# Minibinder variants against a Myxococcota sortilin domain protein

The target was a sortilin N-terminal domain-containing protein from Myxococcota.

Target sequence: MTDPASTHPTSSAPSRAPLYIGSTRGLFVARAEGDRYVARPLGRLPLDPDRAWAELARKAAASMGEAGSDVAIPKGGLVVDVQQPGRLYVGTTDAGVYRSDDAGETWTPDSEGLGAMRIWSLVQHPVTGTLYAGTEPANLYQKHPGDARWAPCGSMSSLPRYEEWTSPNQPPLPRVRGIGLDRARPRTIAAAIEEGWIVRSEDGGETWENLTVGMEFDAHSVVLPSEAPEVMLATSGDGFYRSDDAGAHFRRCRQGLDRTYLSPLVMHPARQETLFVFAVRRPPPAWFDPTRGGDGAFYRSDDQGETWRRVGDTPFIPGGSFAACVDPGDPDTVCAGLTDGTVWMTRDGGDHVEHVLEGLGMVWVIAFGLRA

Starting binder sequence: SLREFIEGFSPIELKQAIIIFREYVNKLRKHVKLDKERGDDIGEIEQNERDLEYGIKMLALLQSI

Folding the sequences together gives this model.
Amino acid sequence: MTDPASTHPTSSAPSRAPLYIGSTRGLFVARAEGDRYVARPLGRLPLDPDRAWAELARKAAASMGEAGSDVAIPKGGLVVDVQQPGRLYVGTTDAGVYRSDDAGETWTPDSEGLGAMRIWSLVQHPVTGTLYAGTEPANLYQKHPGDARWAPCGSMSSLPRYEEWTSPNQPPLPRVRGIGLDRARPRTIAAAIEEGWIVRSEDGGETWENLTVGMEFDAHSVVLPSEAPEVMLATSGDGFYRSDDAGAHFRRCRQGLDRTYLSPLVMHPARQETLFVFAVRRPPPAWFDPTRGGDGAFYRSDDQGETWRRVGDTPFIPGGSFAACVDPGDPDTVCAGLTDGTVWMTRDGGDHVEHVLEGLGMVWVIAFGLRA
Amino acid sequence: SLREFIEGFSPIELKQAIIIFREYVNKLRKHVKLDKERGDDIGEIEQNERDLEYGIKMLALLQSI
């Protein structure tokens, strides 16, 4: 049976989706040229010096002994809108959320209603179009299509174990590092708390439950397979975890996964048993030492994380990864953006993994765009 | 050299590296303190102390640029 997306085009192959990238050097769009990608810069994210949060950003920079930047840093997530051509959203380290209506050529602030301006995660529900922003201090905010303002999703600070939550920052405020949405059940939301385990809501974020049993405290991402509503899949700074009972109990799955500092989890959108992750052997200090390096590699599971195998036979990779994604229009295409400024990509489900971009600075966010 | 590699960072890259390293050092200090108070495995404690020392040295290097 032929793939409907593989209809017989003209004498050239169909265009591959563009790749949107945020890094220490700004925002980029990259397009395939042969076996590589070529990136060009997109518009800047200017700070508004008169906004109330500018004072908070100046105080945070002063407490760290560093001069502030006049440009917002795109670290808190990148969304290509599922319904509106050319619309993008990006979360930033201390300037809230920005929106573009012209495929990233210009950006405007889109933060009204946020209770915190440090954005650690930003996702869109693929069916409803609702945006969710995860913040530091830890909470979740939502914005429905057409809304002018963000609204809080309950209050995570009311949870009984909230006082145990922390982060390695000073002050040690917890943060929502990842958000898991259920394509089939829009009111089911999960979040990975760094550091505070996992939380889950069944009422669209009005109330939360802290899911801690058997789970790693330092959670990085959580994924909810819509075809298996009791399954929760999580990555952390120390392994991969799975629940088969909606988070009442987690267990660590180790087989074939000999590197334990994990990127956000990628789930194949058409075969939810198939997962990818970029995993590094060494913690962050090594990522900036080219002679030690993170020693990362790609891993694939075909049984929803029960067992794993290294894929792609890649050489030594020194960077670590905060960003990985799948092309929803060609889901055997998966990539990771690394702190050494490279992007690595498979186009065949992991049989081959290739270096497709370099020179981007520390890559923090990456997303496939829509095909023209 | 390592110093030459780090001196190639832009100001934004340097700032972000400092933040990442500071967070990692803070995490390790906490872990080493707890491990010693609980009397955990000596080999793991010694590895965490070596990692902490490396992180402190790297942070100092980054801050010197």
């Amino acid at each position: 049976m032929t793939d409907p997306a593989s209809t017989h085009p003209t004498s050239s192959a169909p265009s591959r989706a563009p790749l949107y990238i945020g890094s220490t050097r700004g925002l980029f769009v990259a397009r395939a040229e042969g076996d590589r990608y070529v990136a060009r810069p997109l518009g800047r994210l200017p700070l508004d010096p008169d906004r109330a949060w500018a004072e908070l950003a100046r105080k945070a920079a002063a407490s760290m002994g560093e001069a502030g930047s006049d440009v917002a840093i795109p670290k808190g997530g990148l969304v290509v809108d599922v319904q509106q051509p050319g619309r993008l959203y990006v979360g930033t380290t201390d300037a809230g959320v920005y929106r573009s209506d012209d495929a990233g050529e210009t950006w405007t602030p889109d933060s009204e209603g946020l209770g915190a301006m440090r954005i650690w995660s930003l996702v869109q529900h693929p069916v409803t179009g609702t945006l969710y922003a995860g913040t530091e201090p830890a909470n979740l905010y939502q914005k429905h299509p057409g809304d002018a303002r963000w609204a809080p999703c309950g209050s995570m600070s009311s949870l009984p174990r909230y006082e145990e939550w922390t982060s390695p920052n000073q002050p040690p405020l917890p943060r929502v590092r990842g958000i898991g949405l259920d394509r089939a059940r829009p009111r089911t939301i999960a979040a990975a708390i760094e550091e505070g385990w996992i939380v889950r809501s069944e009422d669209g974020g009005e109330t939360w439950e802290n899911l801690t049993v058997g789970m790693e405290f330092d959670a990085h991402s959580v994924v909810l397979p819509s075809e298996a509503p009791e399954v929760m899949l999580a990555t952390s700074g120390d392994g991969f975890y799975r629940s088969d009972d909606a988070g009442a109990h987690f267990r660590r799955c180790r087989q074939g996964l000999d590197r334990t500092y994990l990127s956000p989890l990628v789930m194949h959108p058409a075969r939810q048993e198939t997962l990818f992750v970029f995993a590094v052997r060494r913690p962050p200090p090594a990522w900036f030492d080219p002679t030690r390096g993170g020693d990362g590699a790609f891993y694939r599971s075909d049984d929803q994380g029960e067992t794993w195998r290294r894929v792609g036979d890649t050489p030594f990779i020194p960077g670590g990864s905060f960003a990985a994604c799948v092309d929803p229009g060609d889901p055997d295409t998966v990539c990771a953006g690394l702190t050494d400024g490279t992007v690595w990509m498979t186009r065949d489900g992991g049989d081959h993994v290739e270096h497709v971009l370099e020179g981007l600075g520390m890559v923090w966010v990456i997303a496939f765009g829509l095909r023209a | 050299s390592l110093r030459e590699f780090i001196e190639g960072f832009s100001p934004i890259e340097l700032k972000q590296a400092i933040i990442i390293f500071r967070e990692y050092v803070n995490k390790l200090r906490k872990h080493v303190k707890l491990d010693k108070e609980r009397g955990d495995d000596i080999g793991e404690i010694e590895q965490n102390e070596r990692d902490l020392e490396y992180g402190i040295k790297m942070l100092a290097l980054l801050q010197s640029i």

Binding was never measured, and all structures and outcomes described here are computational predictions.

## 1. E13S+N26R

In the starting design, the first reference, binder Glu13 hydrogen-bonded to target Thr24 and formed a salt bridge with Arg25. Binder Asn26 hydrogen-bonded to the backbone of target Pro168.

The variant was a poorer predicted binder and was dropped. It could not be placed reliably on the target, so no contacts explained the decline.

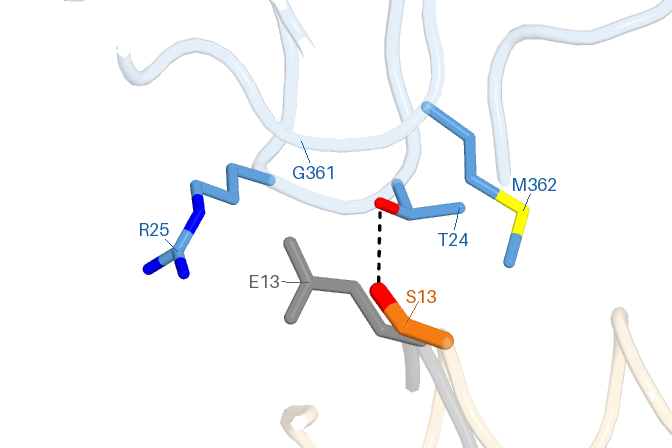
E13S beside target Thr24, Arg25 and Met362, with the old side chain in gray, the new one in orange and target residues in blue. Throughout, dashed lines are the polar contacts of just the one model drawn; the discussion ignores those that don't recur across predictions.

## 2. E13Q+Y54W

Binder Glu13, the partner of target Thr24 and Arg25, became glutamine. Tryptophan replaced Tyr54, which lay against target Pro285 and Arg292 and hydrogen-bonded to Asp289.

This pair also gave a poorer predicted binder, leaving the reference unchanged. Its binding geometry was uncertain, and neither mutation could be singled out.

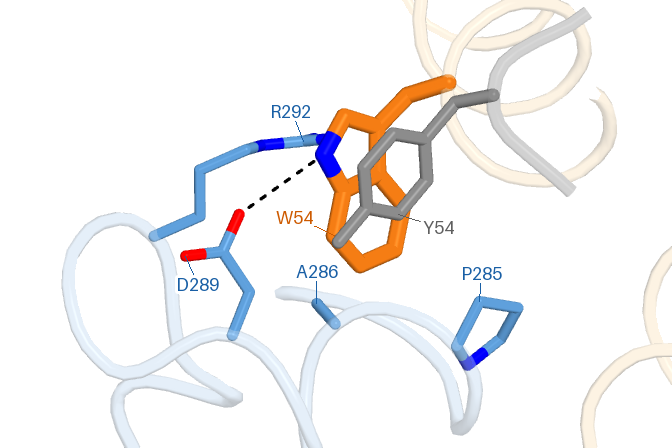
Y54W with target Pro285, Ala286, Asp289 and Arg292.

## 3. E13Y+H31R

Tyrosine replaced binder Glu13 beside target Thr24 and Arg25. Further along helix 2, arginine replaced His31, which had no stable target contact.

The result was a far better predicted binder and became the reference. Tyr13 packed against target Phe288, Gly361 and Met362 and hydrogen-bonded to the Thr339 backbone, while Arg31 formed salt bridges with target Glu216 and Asp238. Both plausibly helped, one covering a nonpolar patch and the other complementing an acidic one, but this variant did not separate their contributions.

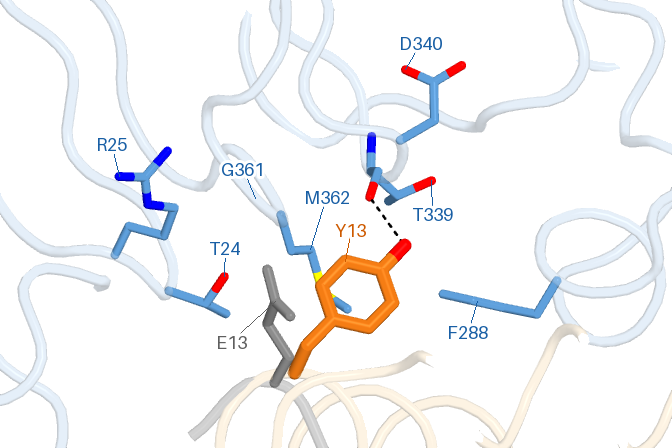
E13Y with target Thr24, Arg25, Phe288, Thr339, Gly361 and Met362.

## 4. F5H

Phe5, in binder helix 1, rested on target Pro290. Histidine in its place made a better predicted binder and was carried forward. His5 touched the same proline, so the contacts did not explain the gain. A smaller, more polar ring may have suited this lightly packed site.

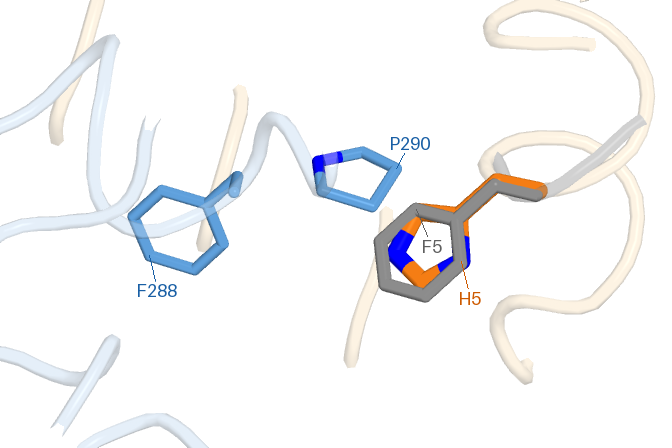
F5H near target Phe288 and Pro290.

## 5. D35R

Asp35, in binder helix 2, had no persistent partner on the target. With arginine there, the variant was a comparable predicted binder, and the reference stood. Arg35 formed a salt bridge with target Asp238 but also approached target Arg252, so attraction and repulsion may have offset each other.

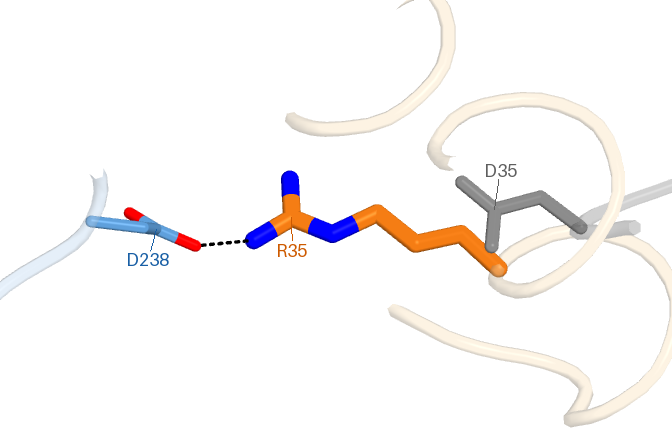
D35R with target Asp238.

## 6. N26S+Y54R

Binder Asn26 touched target Pro168 and hydrogen-bonded to its backbone, while Tyr54, in helix 3, contacted target Pro285, Asp289 and Arg292.

Changing them to serine and arginine produced a far poorer predicted binder, which was discarded. Ser26 still touched Pro168 but lacked the hydrogen bond. Arg54 lost the tyrosine's packing and hydrogen bond and put positive charge next to target Arg292. That repulsion probably hurt, although the loss at position 26 could also have contributed.

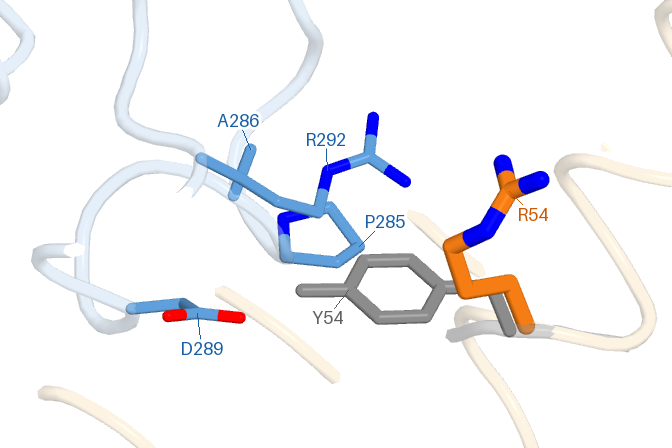
Y54R with target Pro285, Ala286, Asp289 and Arg292.

## 7. R31A

Binder Arg31, which bridged target Glu216 and Asp238, was cut back to alanine. The variant was a poorer predicted binder, so arginine stayed. Ala31 made no lasting contact, and binder Lys27 no longer packed against target Asp218. This single mutation supported a contribution from Arg31, most likely through charge pairing.

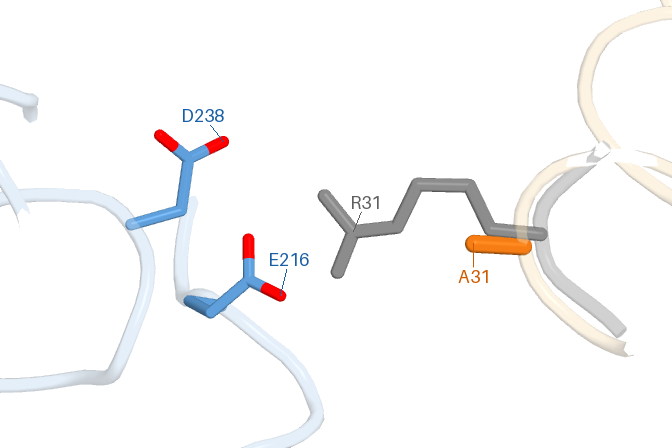
R31A with target Glu216 and Asp238.

## 8. Y24E+D35R

Binder Tyr24, which lay along target Pro283, Pro284 and Pro285, became glutamate, and the unengaged Asp35 again became arginine.

Together they made a better predicted binder, and both entered the reference. Glu24 kept contact with the prolines, and Arg35 paired with target Asp238 near Arg252. Salt bridges also appeared from binder Lys30 to target Glu195 and from binder Glu44 to target Arg254. Because D35R alone had changed little, the gain probably depended on Y24E, alone or in combination. Its effect may have been indirect, since its packing partners stayed the same.

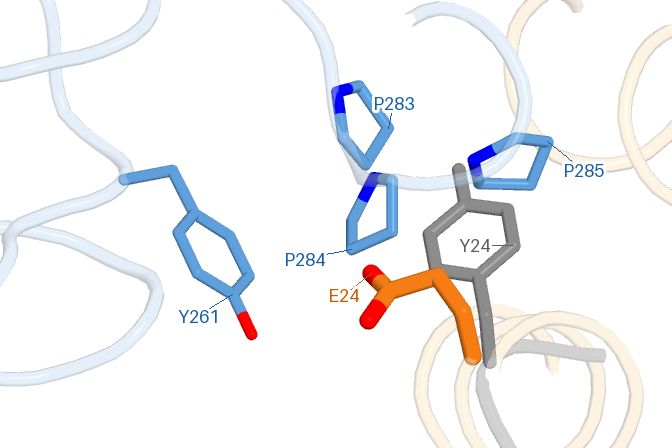
Y24E with target Tyr261, Pro283, Pro284 and Pro285.

## 9. L2I+E23D

Binder Leu2 touched target Asp289, and binder Glu23 lay on target Pro168 while forming a salt bridge with Arg175. Conservative changes to isoleucine and aspartate gave neither a better nor a poorer predicted binder and were not kept. Both new residues retained those contacts, suggesting tolerance of small changes in shape.

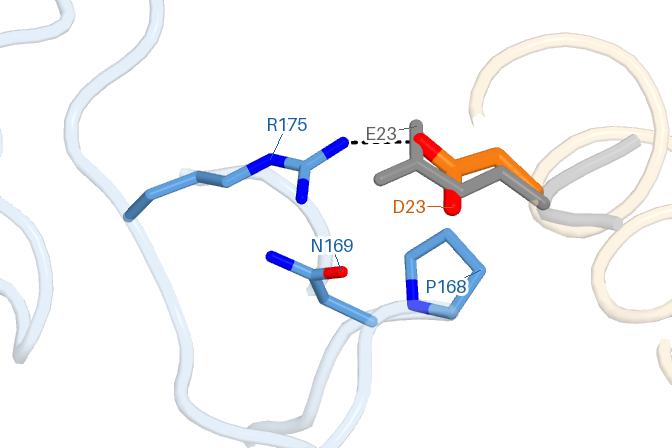
E23D with target Pro168, Asn169 and Arg175.

## 10. E23H+Y54E

Histidine replaced binder Glu23, the partner of target Pro168 and Arg175. Glutamate replaced Tyr54, which now touched target Ala286 as well as Pro285, Asp289 and Arg292.

A far poorer predicted binder resulted, and the reference was retained. His23 stayed on Pro168 without the salt bridge. Glu54 paired with target Arg292 but lost the ring's packing and the hydrogen bond, and binder Glu44 separated from target Arg254. A complementary charge apparently could not make up for these losses, though the two mutations were not tested separately.

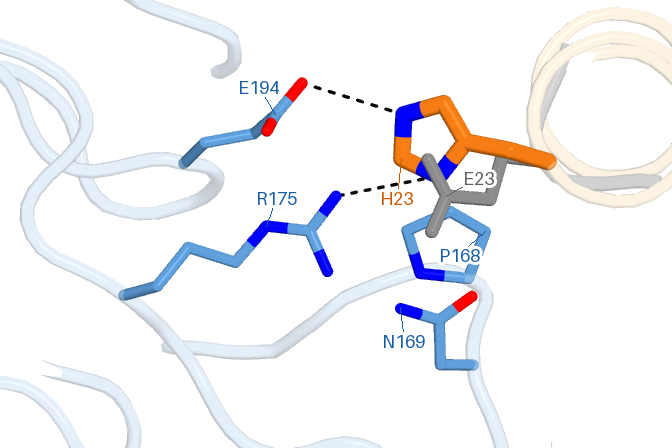
E23H with target Pro168, Asn169, Arg175 and Glu194.

## 11. H5I+F21K

Binder His5, on target Pro290, became isoleucine, and Phe21, against target Pro285 and Phe288, became lysine.

The variant was a far poorer predicted binder and was set aside. Ile5 still touched Pro290. Lys21 contacted Pro285 and hydrogen-bonded to its backbone but lost Phe288. Placing a charge on this nonpolar surface was a likely cost, although removing His5 may also have mattered.

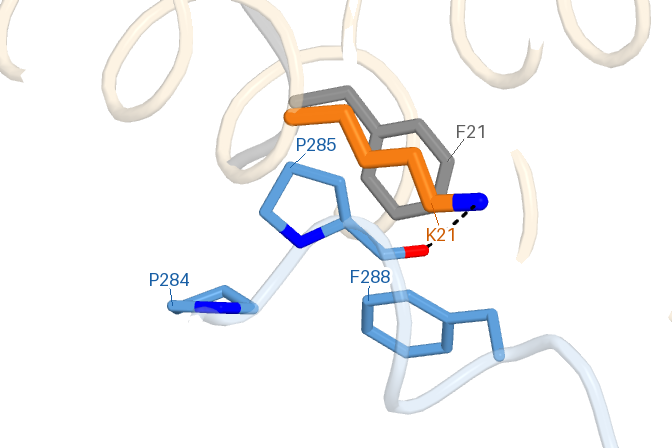
F21K with target Pro284, Pro285 and Phe288.

## 12. R22V

Binder Arg22 only grazed target Pro168. The valine variant was about as good a predicted binder as the reference and was not adopted. Val22 was equally peripheral, which probably explained why losing the charge mattered little.

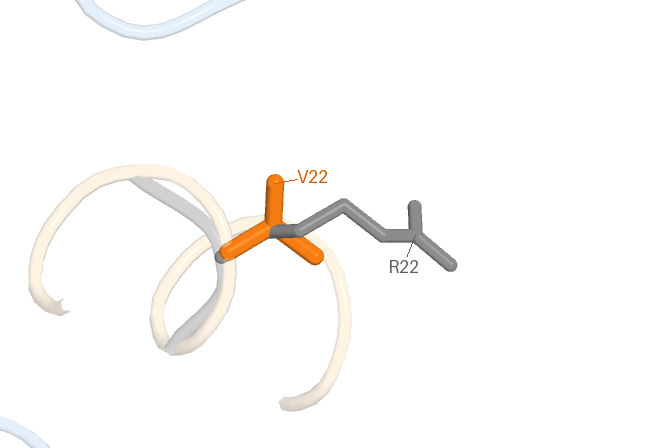
R22V, with no target residue near enough to be shown.

## 13. E23T

Threonine replaced binder Glu23, which contacted target Pro168 and Arg175. This yielded a similar predicted binder, and glutamate remained. Thr23 kept the Pro168 contact and exchanged the salt bridge for a hydrogen bond to target Asn169. The bridge therefore seemed replaceable, pointing to Y54E or to histidine itself as the problem in variant 10.

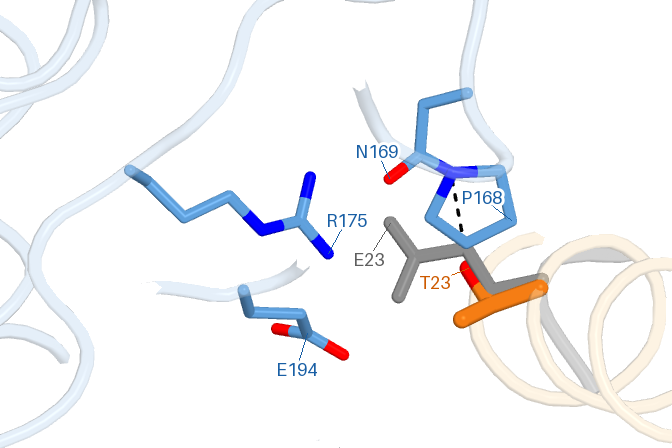
E23T with target Pro168, Asn169, Arg175 and Glu194.

## 14. F21I

Binder Phe21, lying against target Pro285 and Phe288, became isoleucine. This variant was a better predicted binder and replaced the reference. Ile21 kept both partners, while binder Lys30 and Leu34 gained contact with target Phe217, and binder Met58 with target Pro285. The smaller hydrophobic side chain may have let the helices settle closer to the target.

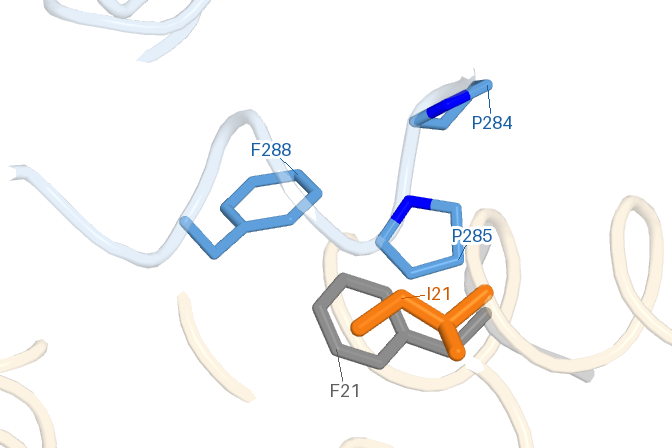
F21I with target Pro284, Pro285 and Phe288.

## Final design and interface preferences

Variant 14 was the best overall and a far better predicted binder than the start. It carried F5H+E13Y+F21I+Y24E+H31R+D35R, and its interface was modelled with confidence.

Final binder sequence: SLREHIEGFSPIYLKQAIIIIREEVNKLRKRVKLRKERGDDIGEIEQNERDLEYGIKMLALLQSI

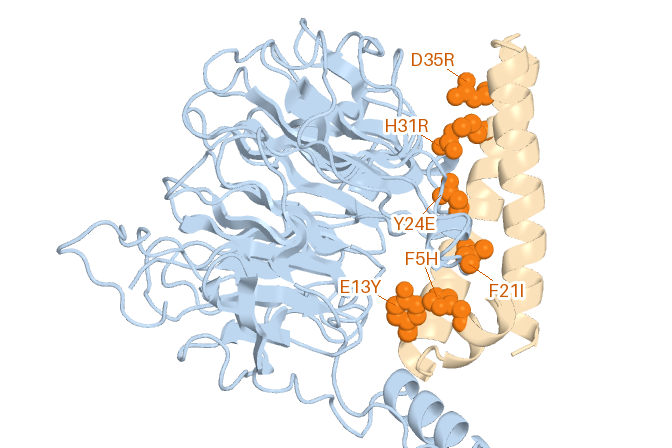
The final complex, with the target in pale blue, the binder in pale orange and side chains that differ from the start as orange spheres.

The predictions favored a binder whose helix 2 covered both nonpolar and acidic surfaces. Around target Pro285, Phe288 and Met362, they preferred tyrosine at binder position 13 and a compact hydrophobic residue at 21, alongside the unvaried Ile20. Facing target Glu216, Asp218 and Asp238, they preferred arginine at 31, with binder Lys27 and Lys30 adding salt bridges nearby. Histidine was favored at 5, as was glutamate at 24 in the presence of Arg35.

The predictions also favored keeping binder Tyr54, with its ring and hydroxyl, and the hydrogen-bonding Asn26. Changes to avoid included replacing either residue, especially with a charge at 54, and introducing lysine at 21, although all this evidence came from paired mutations. Binder positions 2, 22 and 35 tolerated the changes tried, and 23 accepted aspartate or threonine.